The target is RNA polymerase subunit sigma-70.

Target sequence: MTLQELSEHYQLRAQLEKDEDILYNLRMAAIPSAHPLDGMPRAPGVSDKVGALAIAIVDMEERISYLKERIAQQEGKISAWISTIENDQTRQIFRMRFIGCLTWAEVAQVIGGRNTENGVKSVCYRYLGASPDGCGGE

Starting nanobody, numbered sequentially rather than by an antibody scheme: QVQLVESGGGLVQAGGSLRLSCAASGIPFSALSFAWYRQDPGKQRALVARIYRLGSTDYDDSVKGRFTISRDNAKNTVHLQMNSLKPEDTAVYYCNARYLSRYEEYWGQGTQVTVSS

Predicted starting complex, target first:
Amino acid sequence: MTLQELSEHYQLRAQLEKDEDILYNLRMAAIPSAHPLDGMPRAPGVSDKVGALAIAIVDMEERISYLKERIAQQEGKISAWISTIENDQTRQIFRMRFIGCLTWAEVAQVIGGRNTENGVKSVCYRYLGASPDGCGGE
Amino acid sequence: QVQLVESGGGLVQAGGSLRLSCAASGIPFSALSFAWYRQDPGKQRALVARIYRLGSTDYDDSVKGRFTISRDNAKNTVHLQMNSLKPEDTAVYYCNARYLSRYEEYWGQGTQVTVSS
């Protein structure tokens, strides 16, 4: 498991929240509020707007369904990988950060003691193997 | 009963700063996404900034770099830090909350922000 893979998962979850918000806006805009009265000439723009919103809603619903499926698959992979971590505190930090999506500050608060935001972040980056490259021998 | 109460509005000179606050009660705070909207006379409310449950944010292009939305889950409050204010920022600002999984939306009563030149 790489930092890139964990970061992509977090970004997909963040994108899902944004897309759900967009879907809400599209649905609210599609609610009839001022329609022409029965039997009167129709403005083509009003009819085209409602049709365009319906298409946009379906497209967004499909995108959200795809994101949810992708997120569930990634959560399964990440959860299985986290379960291989032997150190209990390291495993809890990864679970809180990358499954629970807590901020580093929130993770430090939950772990407690002398743990700091930077400290818990360093634990994760070190475990992911900032590769021991012999070039930095200081 | 869900309530959103805004505060922190007022009169400020151009170039100044204001900090708007929104206190939420009557619903689990962590379940909500929040936004600040503005309303100009005779216009629809327009999004200024939004903060999602996971902490990601979106801003209108006109306020990027000047305004910062934040949330304090421990205090059940949302803030809008408004820096480098311009007369064009004059409007009524509304706190908005959405419970997206239930398709519910809540509004505050609004707070006036007036920026004089």

All structures and binding effects described here are computed predictions, and none has been measured.

## Variant 1: Y103E

Y103, in the binder's CDR3, rests against target Y24 and R27 and hydrogen-bonds to the latter. Replacing it with glutamate is predicted to be advantageous. E103 gives up the ring contacts but forms a salt bridge with R27, and this charge pairing probably outweighs the lost packing here. The variant becomes the working design.

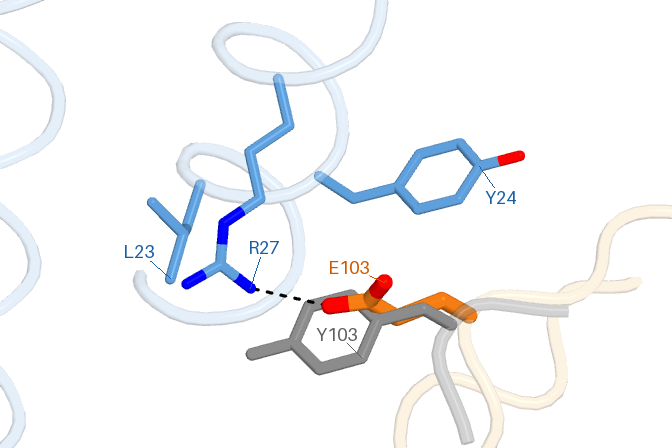
Y103E beside target L23, Y24 and R27, with the old side chain gray, the new one orange and target residues blue. Throughout, dashed lines are the polar contacts of just the one model drawn; the description keeps to bonds found in a majority of the models.

## Variant 2: R53N

In CDR2, R53 holds target E17 through a salt bridge, a backbone hydrogen bond and close packing. The edit to asparagine brings a large predicted loss and is dropped. No reliable binding pose emerges, perhaps because a short, neutral amide cannot replace arginine's attraction to this acidic helix.

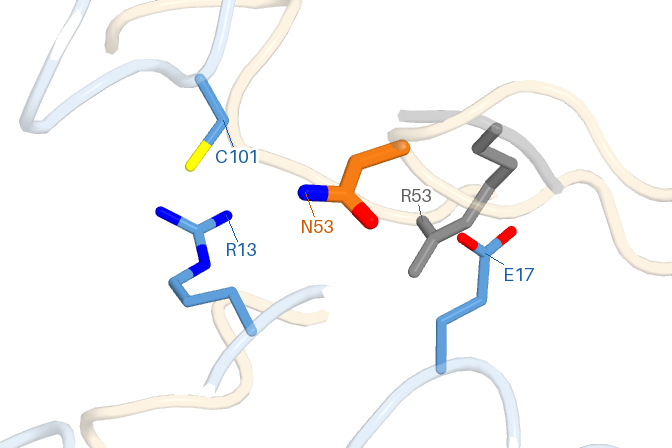
R53N with target R13, E17 and C101.

## Variant 3: R50Y, L54Y and E103V

Binder R50 in CDR2 pairs with target D21, and E103 with target R27. L54 lies against target Y10, R13 and E17. Together the three edits are predicted to be severely damaging, and the complex cannot be modelled with confidence. Removing two salt bridges while adding bulky rings may be responsible, but no single edit can be blamed.

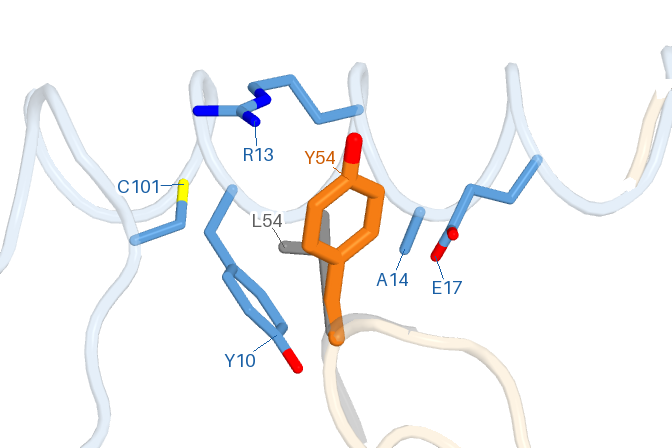
L54Y, overlaid on the earlier pose, with target Y10, R13, A14, E17 and C101.

## Variant 4: Y52Q

The ring of Y52 in CDR2 lies across target E17, K18 and D21. With glutamine in its place, the binder is predicted to bind far more weakly, and its placement becomes uncertain. Even charged side chains have nonpolar stems, which a broad ring probably covers better than a flexible amide does.

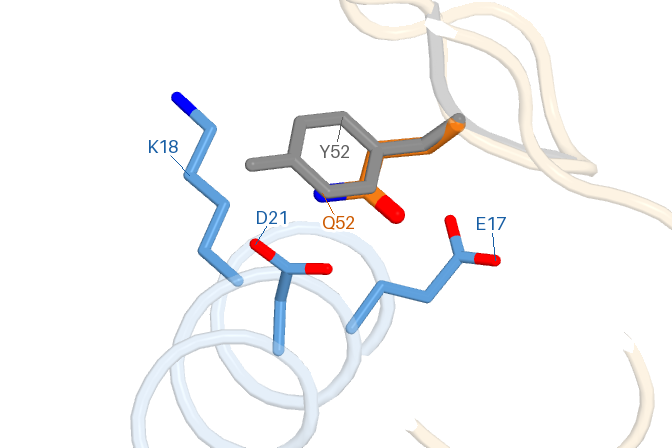
Y52Q, overlaid on the earlier pose, with target E17, K18 and D21.

## Variant 5: S33I and G55H

S33 in CDR1 has no lasting contact with the target, and G55 in CDR2 only grazes target Y10. Enlarging both yields a predicted gain, and the pair enters the working design.

I33 brushes target E17 and D21, while H55 reaches target T103 in a loop. New hydrogen bonds link binder Y52, T57 and S101 to target D21, K18 and Y24, respectively, although R50 releases D21 and L54 no longer leans on Y10. The broader footprint may explain the gain, but the share of each edit is unknown.

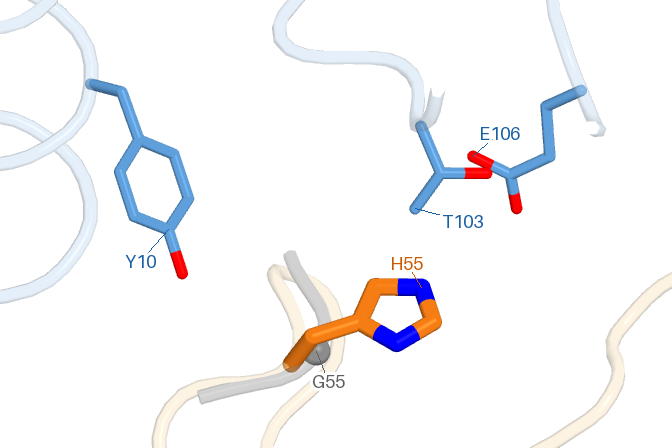
G55H with target Y10, T103 and E106.

## Variant 6: L100Y

L100 in CDR3 sits against target E20 and D21. The tyrosine variant is inferior by the score, so leucine stays. Y100 keeps both contacts, reaches target E17 and hydrogen-bonds to E20, but binder R102 loses its salt bridge with D21. The larger ring may cost its neighbour more than it adds itself.

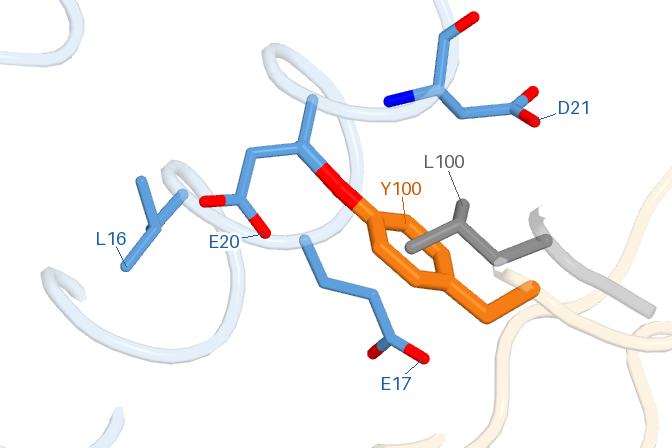
L100Y with target L16, E17, E20 and D21.

## Variant 7: S56R, L100E and R102T

S56 in CDR2 skims target Y10, A14 and K18, and L100 meets target E20 and D21. R102 in CDR3 pairs with D21, touches target Y24 and hydrogen-bonds to target N25. Editing all three causes a large predicted loss, leaving no trustworthy pose. Placing a carboxylate beside two target acids while removing a nearby positive charge is likely to create repulsion, though the edits are not tested separately.

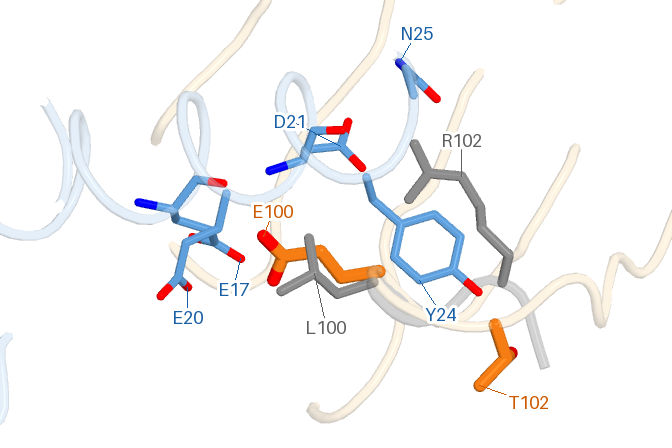
L100E and R102T, overlaid on the earlier pose, with target E17, E20, D21, Y24 and N25.

## Variant 8: R98H

R98 in CDR3 forms a salt bridge with target D21. Histidine here is predicted to be strongly damaging and is not kept. H98 offers D21 only a hydrogen bond, and binder S101 loses its backbone bond to target Y24. Histidine is shorter and mostly uncharged at neutral pH, which suggests that this position needs both reach and positive charge.

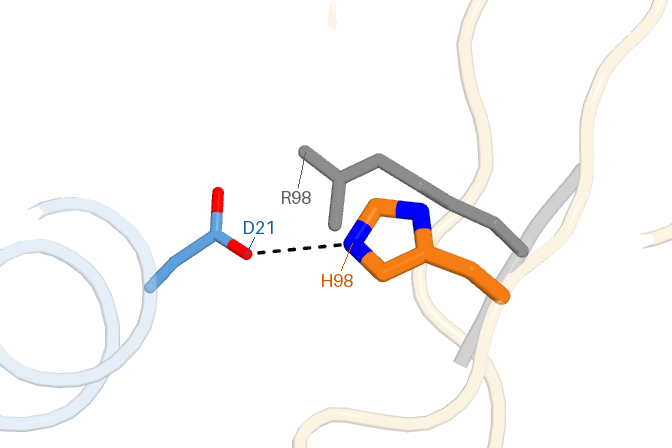
R98H with target D21.

## Variant 9: E103Y

In the current working design, binder E103 no longer makes a persistent target contact. Restoring the original tyrosine is superior by the score, and the edit is carried forward.

Y103 settles against target Y24 and M28. In CDR2, L54 gains packing with target E17 and C101, and H55 with target E106. Binder R53 loses its packing on E17, S101 its backbone bond to Y24, and R102 its salt bridge with D21. Glutamate's earlier advantage probably depended on pairing with target R27. Once that pairing lapses, a ring appears more useful, so an early choice can be worth retesting after other edits.

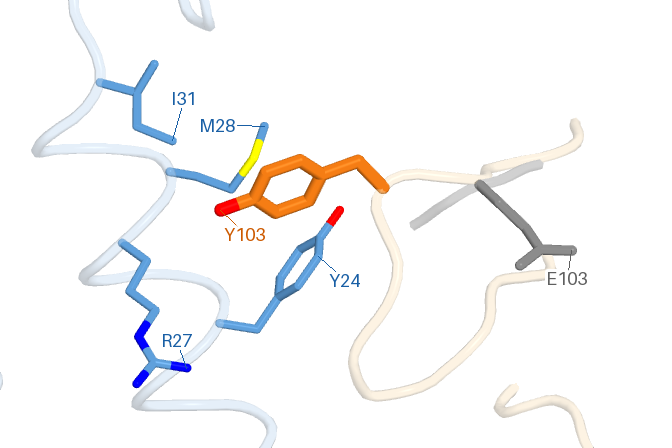
E103Y with target Y24, R27, M28 and I31.

## Variant 10: P28T, R98K and Y99N

Neither P28 in CDR1 nor Y99 in CDR3 consistently touches the target, whereas R98 pairs with target D21 and leans on Y24. The triple variant is predicted to bind more tightly and becomes the working design.

K98 preserves both contacts and adds a hydrogen bond to target N25. N99 just reaches Y24, and T28 stays out of contact. Binder R53 gains a salt bridge with target E20, I33 packs against D21, and L100 trades E17 for Y24, while Y52 and T57 lose their hydrogen bonds. Lysine seems to supply the charge and reach that histidine lacks, but the gain belongs to the three edits together.

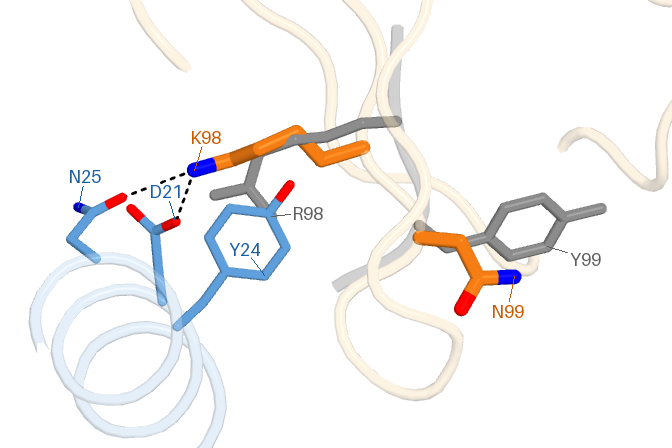
R98K and Y99N with target D21, Y24 and N25.

## Variant 11: S56Y

Binder S56 still makes only glancing contact with target Y10, A14 and K18. Tyrosine brings a predicted loss, so serine remains. The ring packs against all three residues, and packing on target E17 passes from binder L54 to R53. These contacts do not clearly explain the loss.

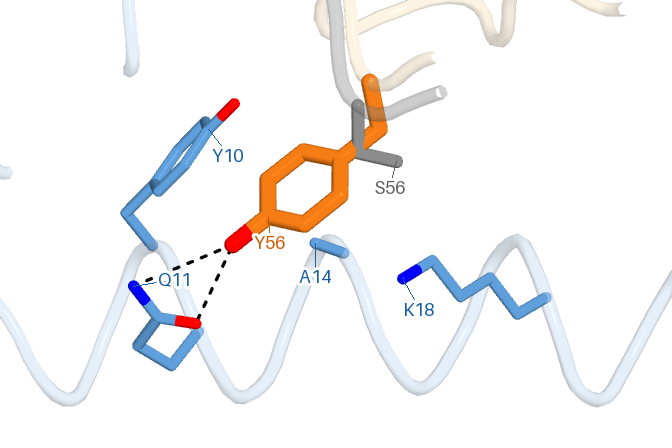
S56Y with target Y10, Q11, A14 and K18.

## Variant 12: L54I, H55G and K98R

Binder L54 makes backbone hydrogen bonds to target Y10 and E17 and nestles among R13, E17 and C101. H55 engages target T103 and E106, and K98 meets target D21, Y24 and N25. The combination is predicted to bind more weakly and is set aside.

R98 reproduces lysine's contacts. I54 repacks and loses the bond to Y10, while G55 abandons T103 and E106. The cost therefore seems more likely to lie in CDR2.

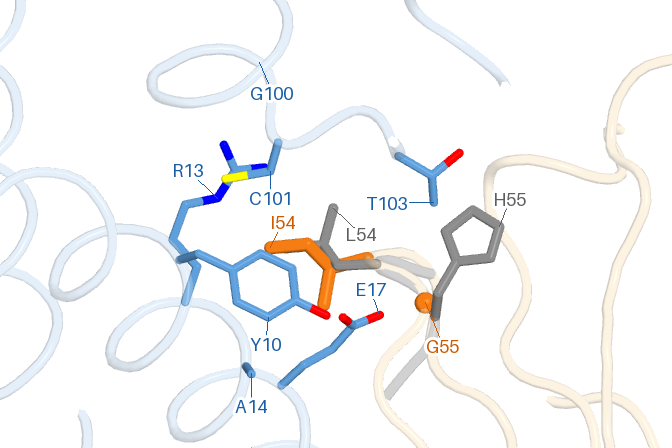
L54I and H55G with target Y10, R13, A14, E17, G100, C101 and T103.

## Variant 13: R53D, H55G and Y103G

Binder R53 now bridges target E17 and E20, H55 contacts target T103 and E106, and Y103 covers target Y24 and R27. This variant is far inferior by the score and has no dependable pose. Aspartate would face two like charges, and the glycines remove side chains at both ends of the interface. Any of these changes could contribute.

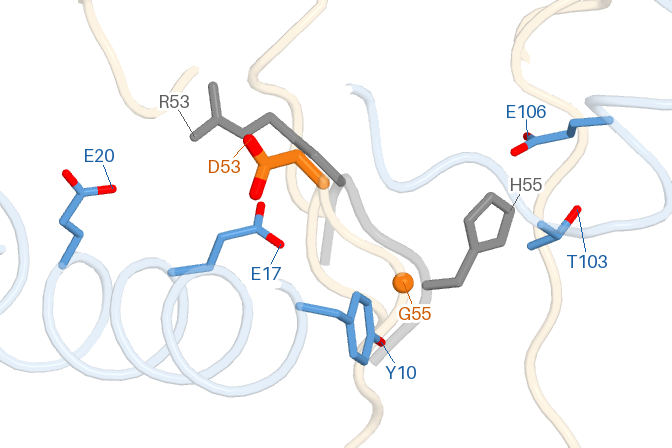
R53D and H55G, overlaid on the earlier pose, with target Y10, E17, E20, T103 and E106.

## Variant 14: I33F, Y52S and H55L

Binder I33 touches target D21, Y52 spans target E17, K18 and D21, and H55 lies against target T103 while hydrogen-bonding to E106. A large predicted loss follows, and the binding geometry is unresolved. Removing the ring at 52 is a plausible cause, given Y52Q, although crowding at 33 and the loss of a polar group at 55 may add to it.

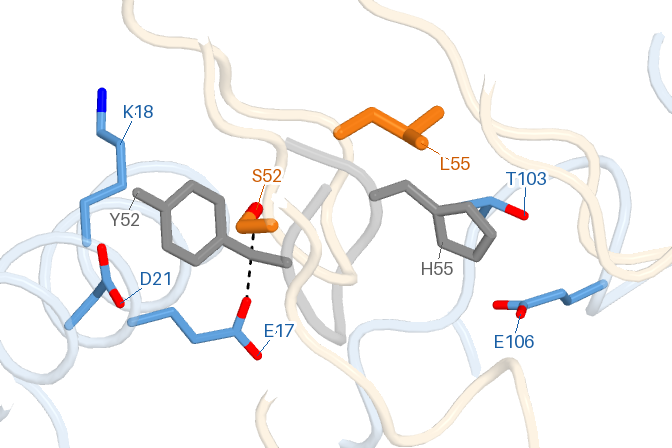
Y52S and H55L with target E17, K18, D21, T103 and E106.

## Variant 15: Y52F

This edit removes only the hydroxyl from the binder ring that covers target E17, K18 and D21. It is predicted to be tolerated, with essentially no change, and the working design keeps tyrosine. F52 retains all three contacts. Read alongside Y52Q, this suggests that the ring matters much more than its hydroxyl.

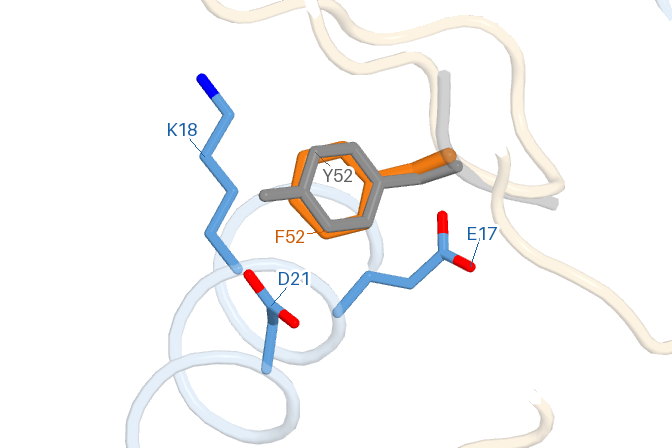
Y52F with target E17, K18 and D21.

## Variant 16: Y52E, S56A and Y103F

Binder Y52 rests on target E17, K18 and D21, S56 lightly meets target Y10, A14 and K18, and Y103 engages target Y24 and R27. These edits are jointly predicted to be highly damaging, and no convincing pose is found. Y52E is the likeliest cause, since it replaces the ring with a negative charge between two acids, but the milder edits cannot be cleared.

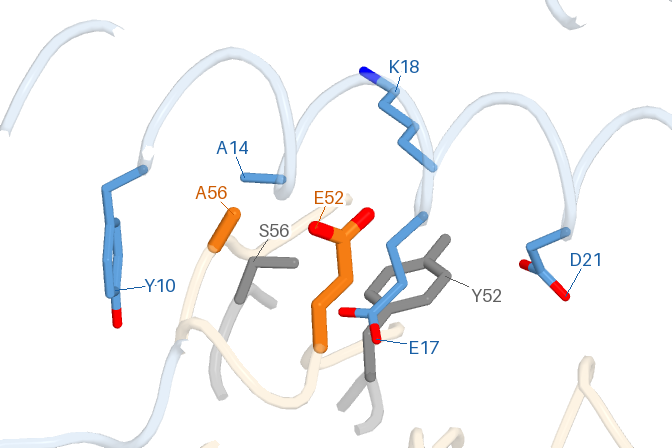
Y52E and S56A, overlaid on the earlier pose, with target Y10, A14, E17, K18 and D21.

## Variant 17: D58Q

D58 in CDR2 forms a salt bridge with target K18. Glutamine leaves predicted binding about the same, and aspartate is retained. Q58 has no stable target contact, but binder Y52 gains a hydrogen bond to target D21, and L54 packs against target Y10. Either these contacts compensate or the salt bridge contributes little.

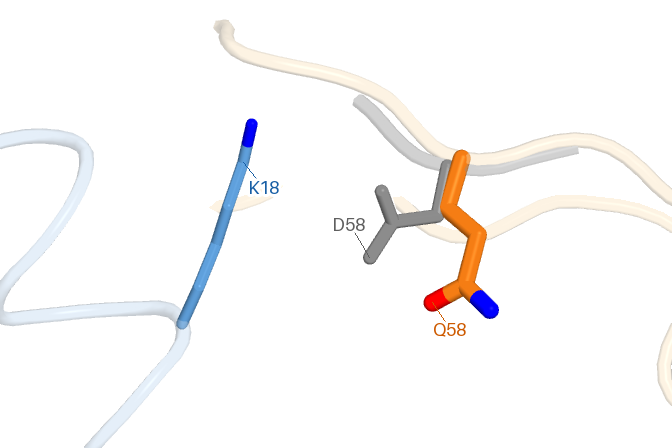
D58Q with target K18.

## The final design and what the target favors

The best design is variant 10, which is predicted to bind far more tightly than the start and has a confidently modelled interface. It carries P28T, S33I, G55H, R98K and Y99N, with position 103 returned to tyrosine.

Final sequence: QVQLVESGGGLVQAGGSLRLSCAASGITFSALIFAWYRQDPGKQRALVARIYRLHSTDYDDSVKGRFTISRDNAKNTVHLQMNSLKPEDTAVYYCNAKNLSRYEEYWGQGTQVTVSS

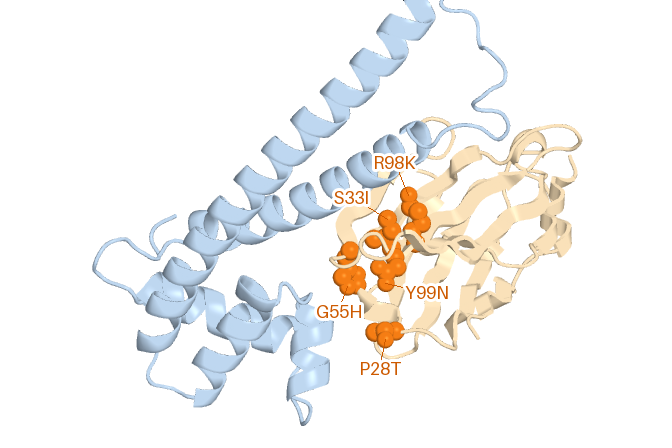
The final complex, with the target pale blue, the binder pale orange and side chains that differ from the start as orange spheres.

The predictions favor a binder that meets the target's acidic helix face with long, positive side chains. Binder R53 serves target E17 and E20, while lysine or arginine at 98 serves D21, joined by R50 in the final model. Packing is favored alongside these charges, with an aromatic ring at 52, either tyrosine or phenylalanine, supported by I33, L54 and L100.

At the edges, the favored design places H55 against target T103 and E106, with framework N73 also hydrogen-bonding to E106. Binder Y103 covers target Y24 and R27, although the preference at that position depends on the surrounding sequence. The charge at binder 58 appears dispensable.

The predictions argue against neutralizing binder positions 53 or 98, removing the ring at 52, and probably placing acids opposite the target's acidic patch. They also disfavor tyrosine at 56 or 100, where added contact comes with weaker predicted binding.